The target is the T6SS immunity protein Tdi1 C-terminal domain-containing protein from Pseudomonadaceae.

Target sequence: MLSGREVFGLPTDAAPERFVQALGEPTVRLPMSGNSQGLLYGNSLLLVFQDGRLAEVRCWRLDRFTDELGLGWLQRVAAGAATWDFVVDEQLALGMDRERAVTLLQGLHGDGDEFSDVRQRGGSTLWLGYGQSGDFGLEGPDRQVVTSLTVTFDAPGDE

Starting minibinder: STREFIKDALDEYPDHEDIKKVGEVTLKEYEEYVKENGVPDNVPEDIDDKLILLRVLIQLHKQQ

Predicted complex (target, then binder):
Amino acid sequence: MLSGREVFGLPTDAAPERFVQALGEPTVRLPMSGNSQGLLYGNSLLLVFQDGRLAEVRCWRLDRFTDELGLGWLQRVAAGAATWDFVVDEQLALGMDRERAVTLLQGLHGDGDEFSDVRQRGGSTLWLGYGQSGDFGLEGPDRQVVTSLTVTFDAPGDE
Amino acid sequence: STREFIKDALDEYPDHEDIKKVGEVTLKEYEEYVKENGVPDNVPEDIDDKLILLRVLIQLHKQQ
Repeated sequence: MLSGREVFGLPTDAAPERFVQALGEPTVRLPMSGNSQGLLYGNSLLLVFQDGRLAEVRCWRLDRFTDELGLGWLQRVAAGAATWDFVVDEQLALGMDRERAVTLLQGLHGDGDEFSDVRQRGGSTLWLGYGQSGDFGLEGPDRQVVTSLTVTFDAPGDE
Repeated sequence: STREFIKDALDEYPDHEDIKKVGEVTLKEYEEYVKENGVPDNVPEDIDDKLILLRVLIQLHKQQ
């Protein structure tokens, strides 16, 4: 959860172990290129640390590819990979209609019409991805919904 | 590089069906993207998601 300058109640410069204490052990720890690592929770929440600092939080449905690619077993390995509810400012979440999400961004920032990013004070950027409701497993008429939420954090400009 | 990562994964795990499926699809999509757009600083989201999936499959295989 992103609220103000905190992620899951922690500052973005907290060490990865503090996030593990708050969220529990990740399903998979991912070495990544450069001096980066990822903590994957279920198949839907990824925290990326660069140089030991939280650089990105991505909430989406990694399992949407598993049916296409014949990897349905991955849900079971991910220990009950329920959709992780990463909620921004207590309002913006996966599965939300695109039109409502755009309206909320405009209300929060004044210039969030069709673009998919939002900046918070302190150098964070929010990115929304959209897709069809049926592909995201939602019932009802075909419509565009939020299928991914990504927050990136600028490196501190000062030290 | 992205290309090298995918190729190395395919070469190291040639008999792993899931790594092969994801690696081959991802490589094909990446090469087509680069052919049309040049080498990107940041890959498109769909390709990046498949790269993450490939990393997950490799790590899960290594833990067995």

All structures and mutation effects here are computed predictions, not measurements.

The first design combines K21H, I52E and L57V, and the predicted verdict is detrimental. In the starting binder, Ile52 rests on target Trp60 and Leu57 on target Trp73, while Lys21 only grazes the target. The variant cannot be placed reliably, but a charge beside one tryptophan and a shorter side chain beside the other plausibly spoil the hydrophobic packing. The start remains the parent sequence, the best design so far, on which the next is built.

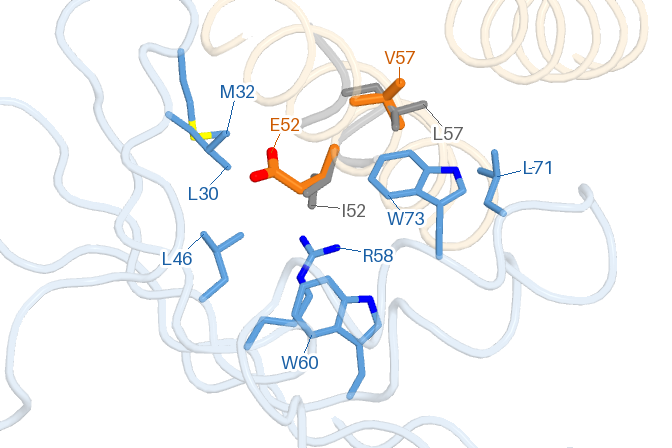
I52E and L57V overlaid on the starting pose near target Trp60 and Trp73, with old side chains gray, new ones orange and target residues blue. Throughout, dashed lines are the polar contacts of just the one model drawn; only those that persist from model to model count as bonds in the text.

In terms of binding, E45R, V56W and Q59E are predicted to make the binder superior to the parent sequence. Binder Val56 touched only target Leu30, whereas Trp56 reaches a largely hydrophobic pocket of target Val28, Leu40, Asn43, Leu62, Leu74 and Ala78. Binder position 45 trades a hydrogen bond to target Ser148 for a salt bridge with target Glu56, despite the like charge of target Arg58 nearby. Binder Glu59 adds target Leu30 to its contacts. Filling the pocket is an attractive explanation, though the three mutations share the credit, and all carry forward.

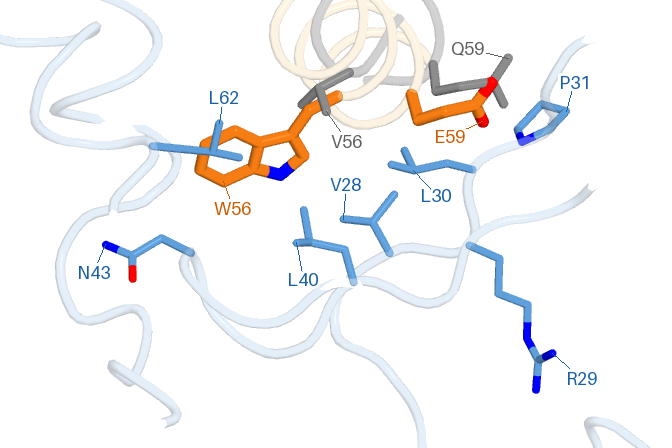
V56W and Q59E among target Val28, Leu30, Pro31, Leu40 and Leu62.

Should D18E and E59F be made, recognition of the target is expected to deteriorate sharply. Binder Asp18 hydrogen-bonds to the backbone of target Trp73 and Leu74, a geometry that an extra methylene could upset. Phenylalanine at binder position 59 might also crowd target Val28, Leu30 and Pro31. With no dependable model of this complex, both remain guesses.

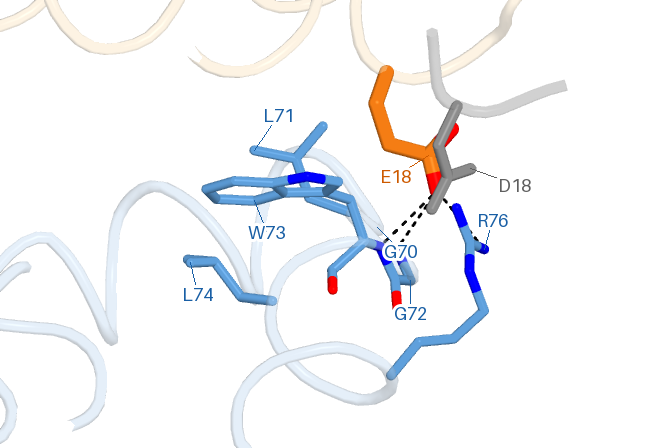
D18E beside target Leu71, Gly72, Trp73 and Leu74.

Relative to the parent sequence, K21M with D49W makes the modelled interaction far weaker, and no clear binding mode emerges. Binder Asp49 had a salt bridge to target Arg58 and a hydrogen bond to target Trp60, while binder Lys21 bonded to the backbone of target Gly70. Methionine cannot donate that bond, and tryptophan replaces a small anion with a bulky neutral ring, so either could be responsible.

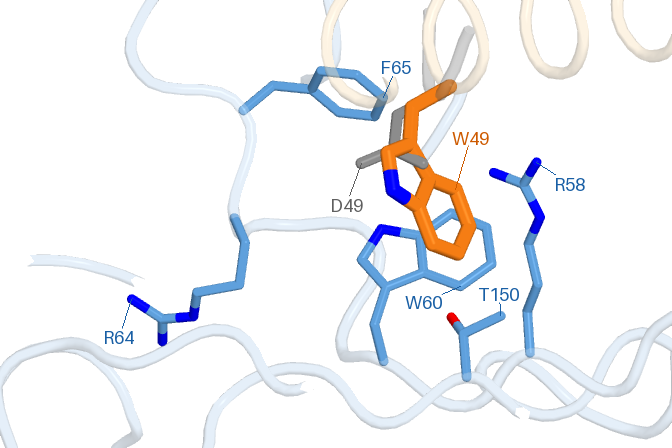
D49W near target Arg58, Trp60 and Phe65.

The computed outcome of R55K with W56L is a less stable complex. Binder Arg55 had bonded to the backbone of target Pro31 and leaned on target Met32, and binder Trp56 occupied the pocket. The new placement is uncertain, but leucine probably fills less of that space, and lysine may not reproduce arginine's hydrogen bond.

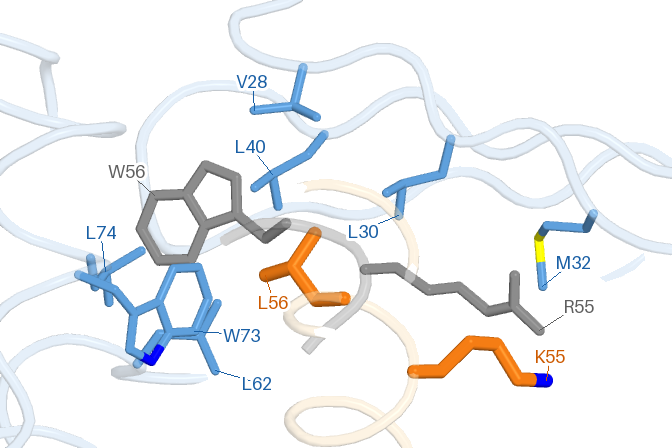
R55K and W56L with target Met32, Leu40, Leu62 and Leu74.

For the K50W and I52Y design, the predicted verdict is detrimental. Both aromatics keep the old contacts, and binder Trp50 adds target Leu69 to target Phe65. However, the binder shifts, its Asp18 loses the backbone hydrogen bonds, and its His16 leaves target Trp73. Extra bulk seems to buy local packing at the expense of contacts elsewhere, so neither mutation is kept.

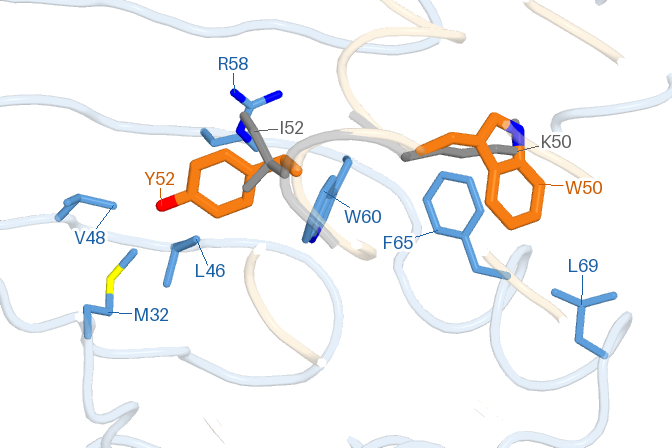
K50W and I52Y near target Leu46, Trp60, Phe65 and Leu69, with the old binder overlaid on the new pose.

For predicted binding, D11N with L57I puts the design ahead of the parent sequence. Binder position 11 has no consistent target contact before or after, and Ile57 touches target Trp73 and Leu74 just as leucine did. The contacts don't explain the gain. Both mutations carry forward.

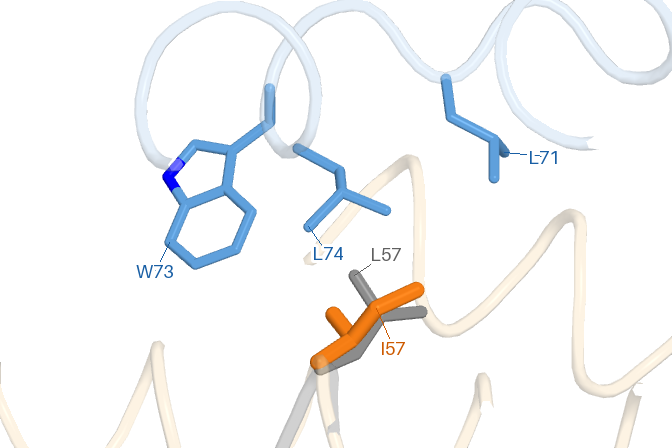
L57I beside target Leu71, Trp73 and Leu74.

Make H16Y, R45K and D48P, and recognition is expected to deteriorate badly. In the parent sequence, His16 touches target Trp73, Arg45 pairs with target Glu56, and Asp48 pairs with target Arg58. The variant has no trustworthy pose. Proline is a natural suspect because it removes a salt-bridging charge and can distort the binder's third helix, but its effect is not isolated.

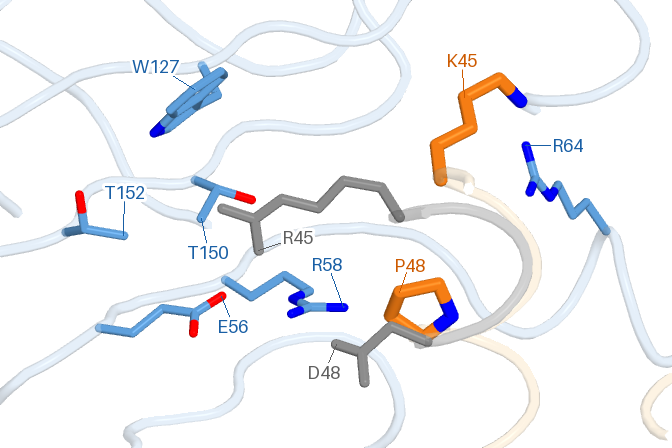
R45K and D48P overlaid on the earlier pose near target Glu56 and Arg58.

Compared with the parent sequence, R45E and I57L make the predicted interaction much weaker. Both restore starting residues, and the complex no longer settles into a credible arrangement. Glutamate at binder position 45 cannot keep the salt bridge to target Glu56 and may repel it, while Leu57 may fit target Trp73 and Leu74 differently. Evidently binder Trp56 does not secure the modelled interface by itself.

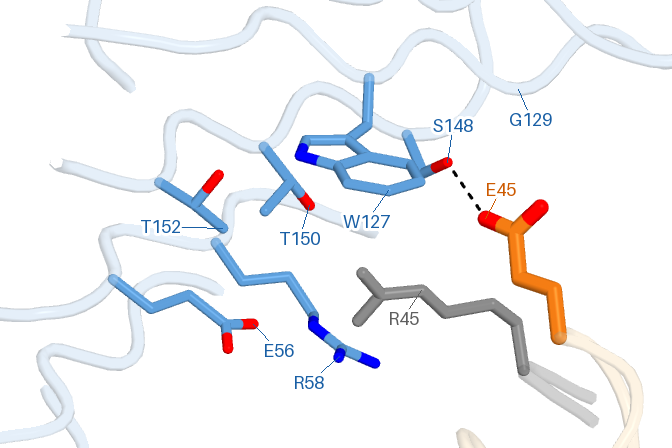
R45E near target Glu56, Arg58 and Trp127.

Together, D49Q, L53Y and H61I are computed to stabilize the complex. Binder Gln49 replaces the salt bridge to target Arg58 with a hydrogen bond and stops touching target Phe65, so a charge is not essential here. Binder Tyr53 stays on that phenylalanine, and Ile61 offers target Trp73 a more hydrophobic neighbour than histidine, which may help. Elsewhere, binder Trp56 gains target Trp60 and binder Val22 loses target Leu71. All three mutations join the parent sequence.

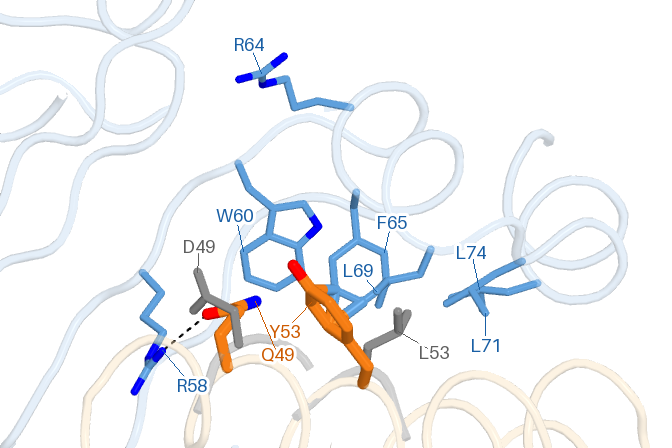
D49Q and L53Y with target Arg58, Trp60 and Phe65.

The predicted verdict on Y53L, W56V and Q63R is strongly detrimental. Binder Val56 falls back to target Leu30, giving up the whole pocket that tryptophan reached, and binder Gln49 loses its hydrogen bond. Binder Leu53 adds target Leu71 and Arg63 settles against target Val28, but these and other scattered gains apparently cannot make up for the losses.

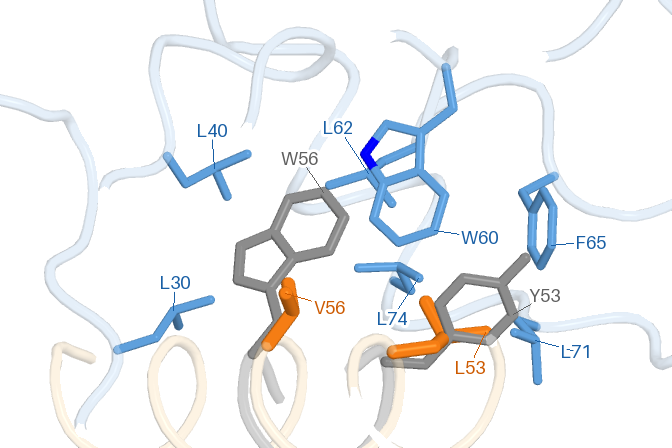
Y53L and W56V among target Leu30, Leu40, Leu62 and Phe65.

As for binding, D18M with Q64L is predicted to leave the design far inferior to the parent sequence. Binder Asp18 had hydrogen-bonded to the backbone of target Gly72, Trp73 and Leu74, at the start of a helix, where exposed amide groups suit a carboxylate. Met18 still touches the tryptophan but makes none of these bonds, and binder Lys21 loses its bond to target Gly70. Binder position 64 gives up only a glancing contact, so position 18 is the likelier cause.

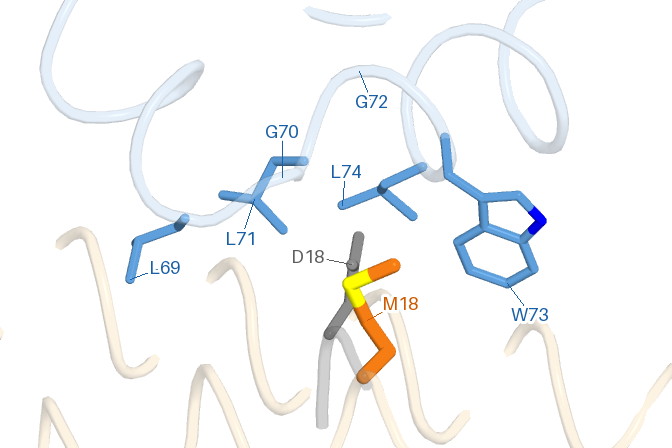
D18M beside target Gly70, Gly72, Trp73 and Leu74.

Should H16I, L60V and Q64F be introduced, modelled recognition falls steeply. All three binder positions border target Trp73: His16 and Leu60 lie against it and Gln64 brushes it, with the latter two also near target Val77. Reshaping so much around one ring may ruin the fit, although the new contacts cannot be assigned with confidence.

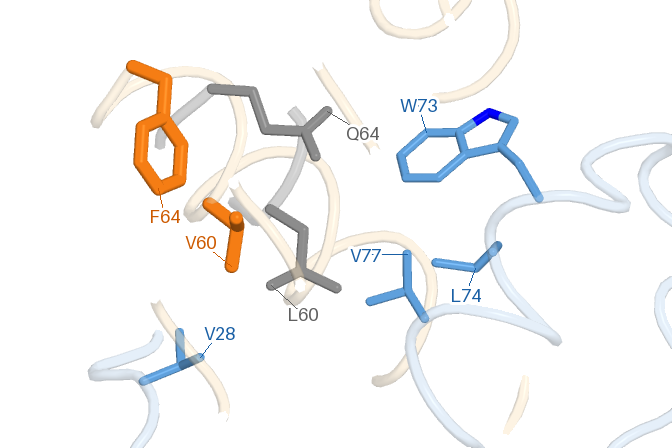
L60V and Q64F near target Trp73 and Val77.

Against the parent sequence, K21G with I61S gives a far weaker predicted interaction and no convincing pose. Glycine removes the binder side chain that bonded to target Gly70 and covered target Leu71, and it tends to loosen helices. Serine leaves a small polar group where binder Ile61 met target Trp73. Either loss could matter.

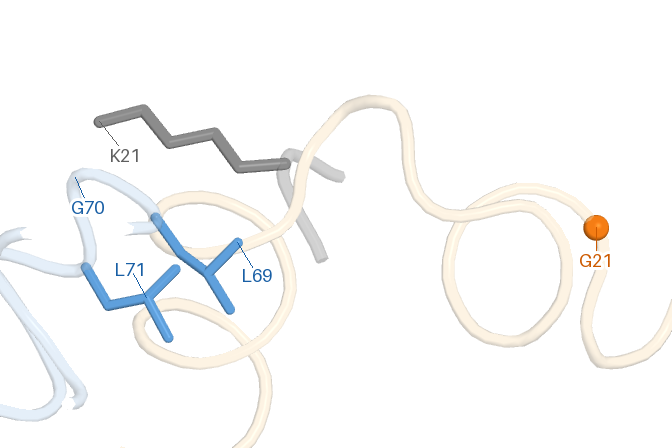
K21G overlaid on the earlier pose beside target Leu69, Gly70 and Leu71.

The expected outcome of I57Q with I61L is a greatly destabilized complex. Both binder isoleucines sat against target Trp73, and Ile57 also met target Leu74. A polar amide probably suits this greasy patch poorly, and leucine's different branching may contribute, but the variant is too uncertainly placed to tell.

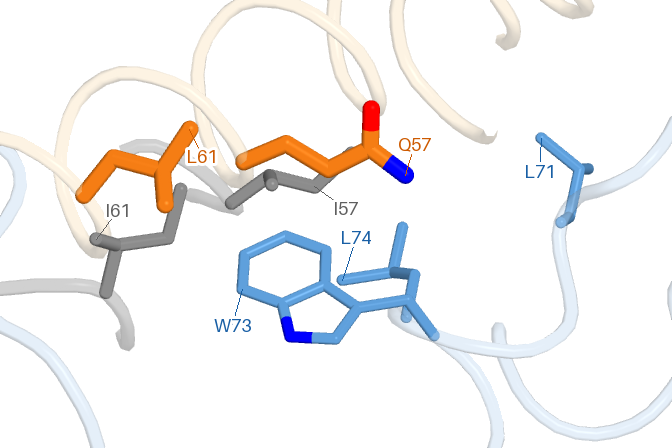
I57Q and I61L near target Trp73 and Leu74.

For D18Y with Y53M, the computed verdict is heavily detrimental. Tyrosine is unlikely to reproduce the compact grip of binder Asp18 on the target backbone, which fits the poor showing of the designs with glutamate or methionine there. Binder Met53 also replaces a ring that lay on target Phe65, and there is no reliable structure to help apportion the blame.

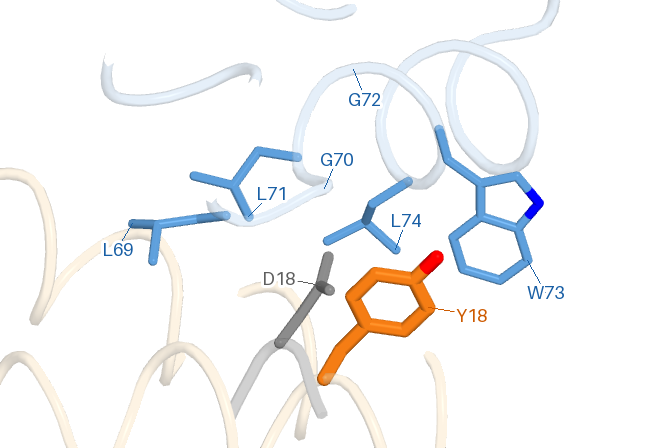
D18Y beside target Leu71, Gly72, Trp73 and Leu74.

In predicted binding, G23A with Y53I makes the design superior to the parent sequence. Binder Ile53 keeps the contact with target Phe65, while binder Gln49 regains that ring and binder Val22 regains target Leu71. The smaller side chain may let its neighbours settle closer. Binder Ala23 makes no lasting target contact, but could steady the second helix. Both mutations are kept.

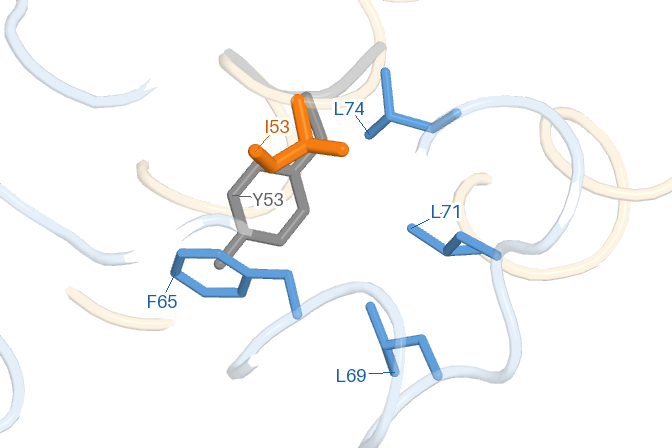
Y53I with target Phe65, Leu69 and Leu71.

With K50E and L60V, recognition is expected to deteriorate greatly. Binder Lys50 only skimmed target Leu69, whereas Glu50 lies on target Phe65, which binder Gln49 no longer touches. Binder Val60 still reaches target Trp73 and Val77. A carboxylate against an aromatic ring, or looser packing by valine, could hurt, but these modest contact changes don't account well for so large a drop.

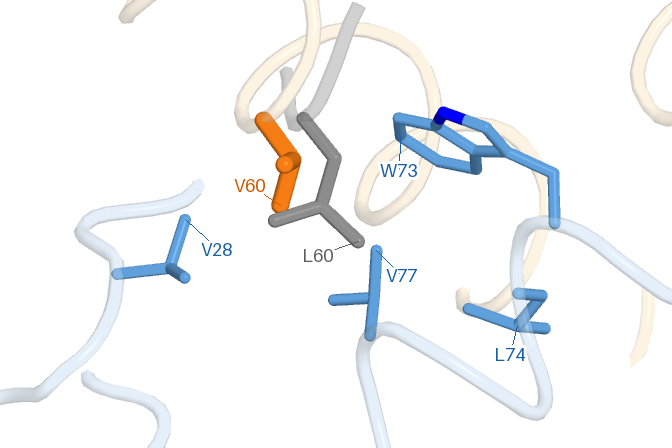
L60V near target Val28, Trp73 and Val77.

The best design overall is the one that added G23A and Y53I. It has a confidently modelled interface and is predicted to bind far better than the start, from which it differs by D11N, G23A, E45R, D49Q, L53I, V56W, L57I, Q59E and H61I.

Final sequence: STREFIKDALNEYPDHEDIKKVAEVTLKEYEEYVKENGVPDNVPRDIDQKLIILRWIIELIKQQ

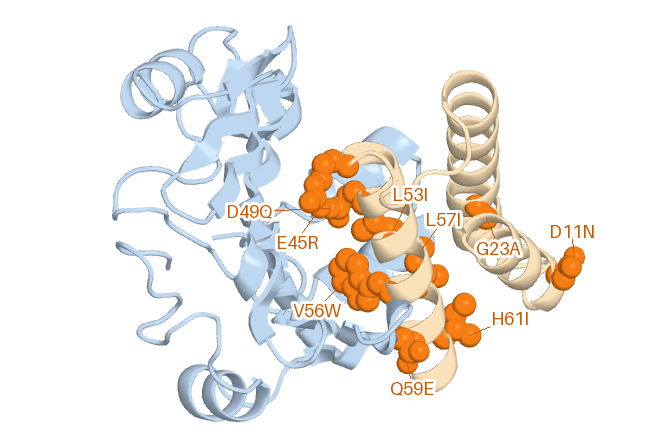
The whole final complex, with the target pale blue, the binder pale orange and side chains that differ from the start as orange spheres.

The predictions favor a binder that presents a hydrophobic helix face to this target. Tryptophan at binder position 56 fills the pocket lined by target Leu40, Asn43, Trp60, Leu62, Leu74 and Ala78. Binder Ile57, Leu60 and Ile61, joined by His16, gather around target Trp73, and binder Ile52 and Ile53 cover target Leu46 and Phe65 respectively.

Around that face, they favor well-placed polar groups: binder Asp18 for the backbone of target Gly72 to Leu74, Lys21 for the backbone of target Gly70, Arg45 for target Glu56, and Asp48 and Gln49 for target Arg58.

On the binder, they disfavor replacing Asp18 or Lys21, shrinking Trp56 or Leu60, putting polar residues at 52, 57 or 61, adding large aromatics at 49, 50 or 52, placing glutamate at 45 or 50, and introducing proline into the third helix. Every design changes several residues at once, so each of these single-position preferences is an inference.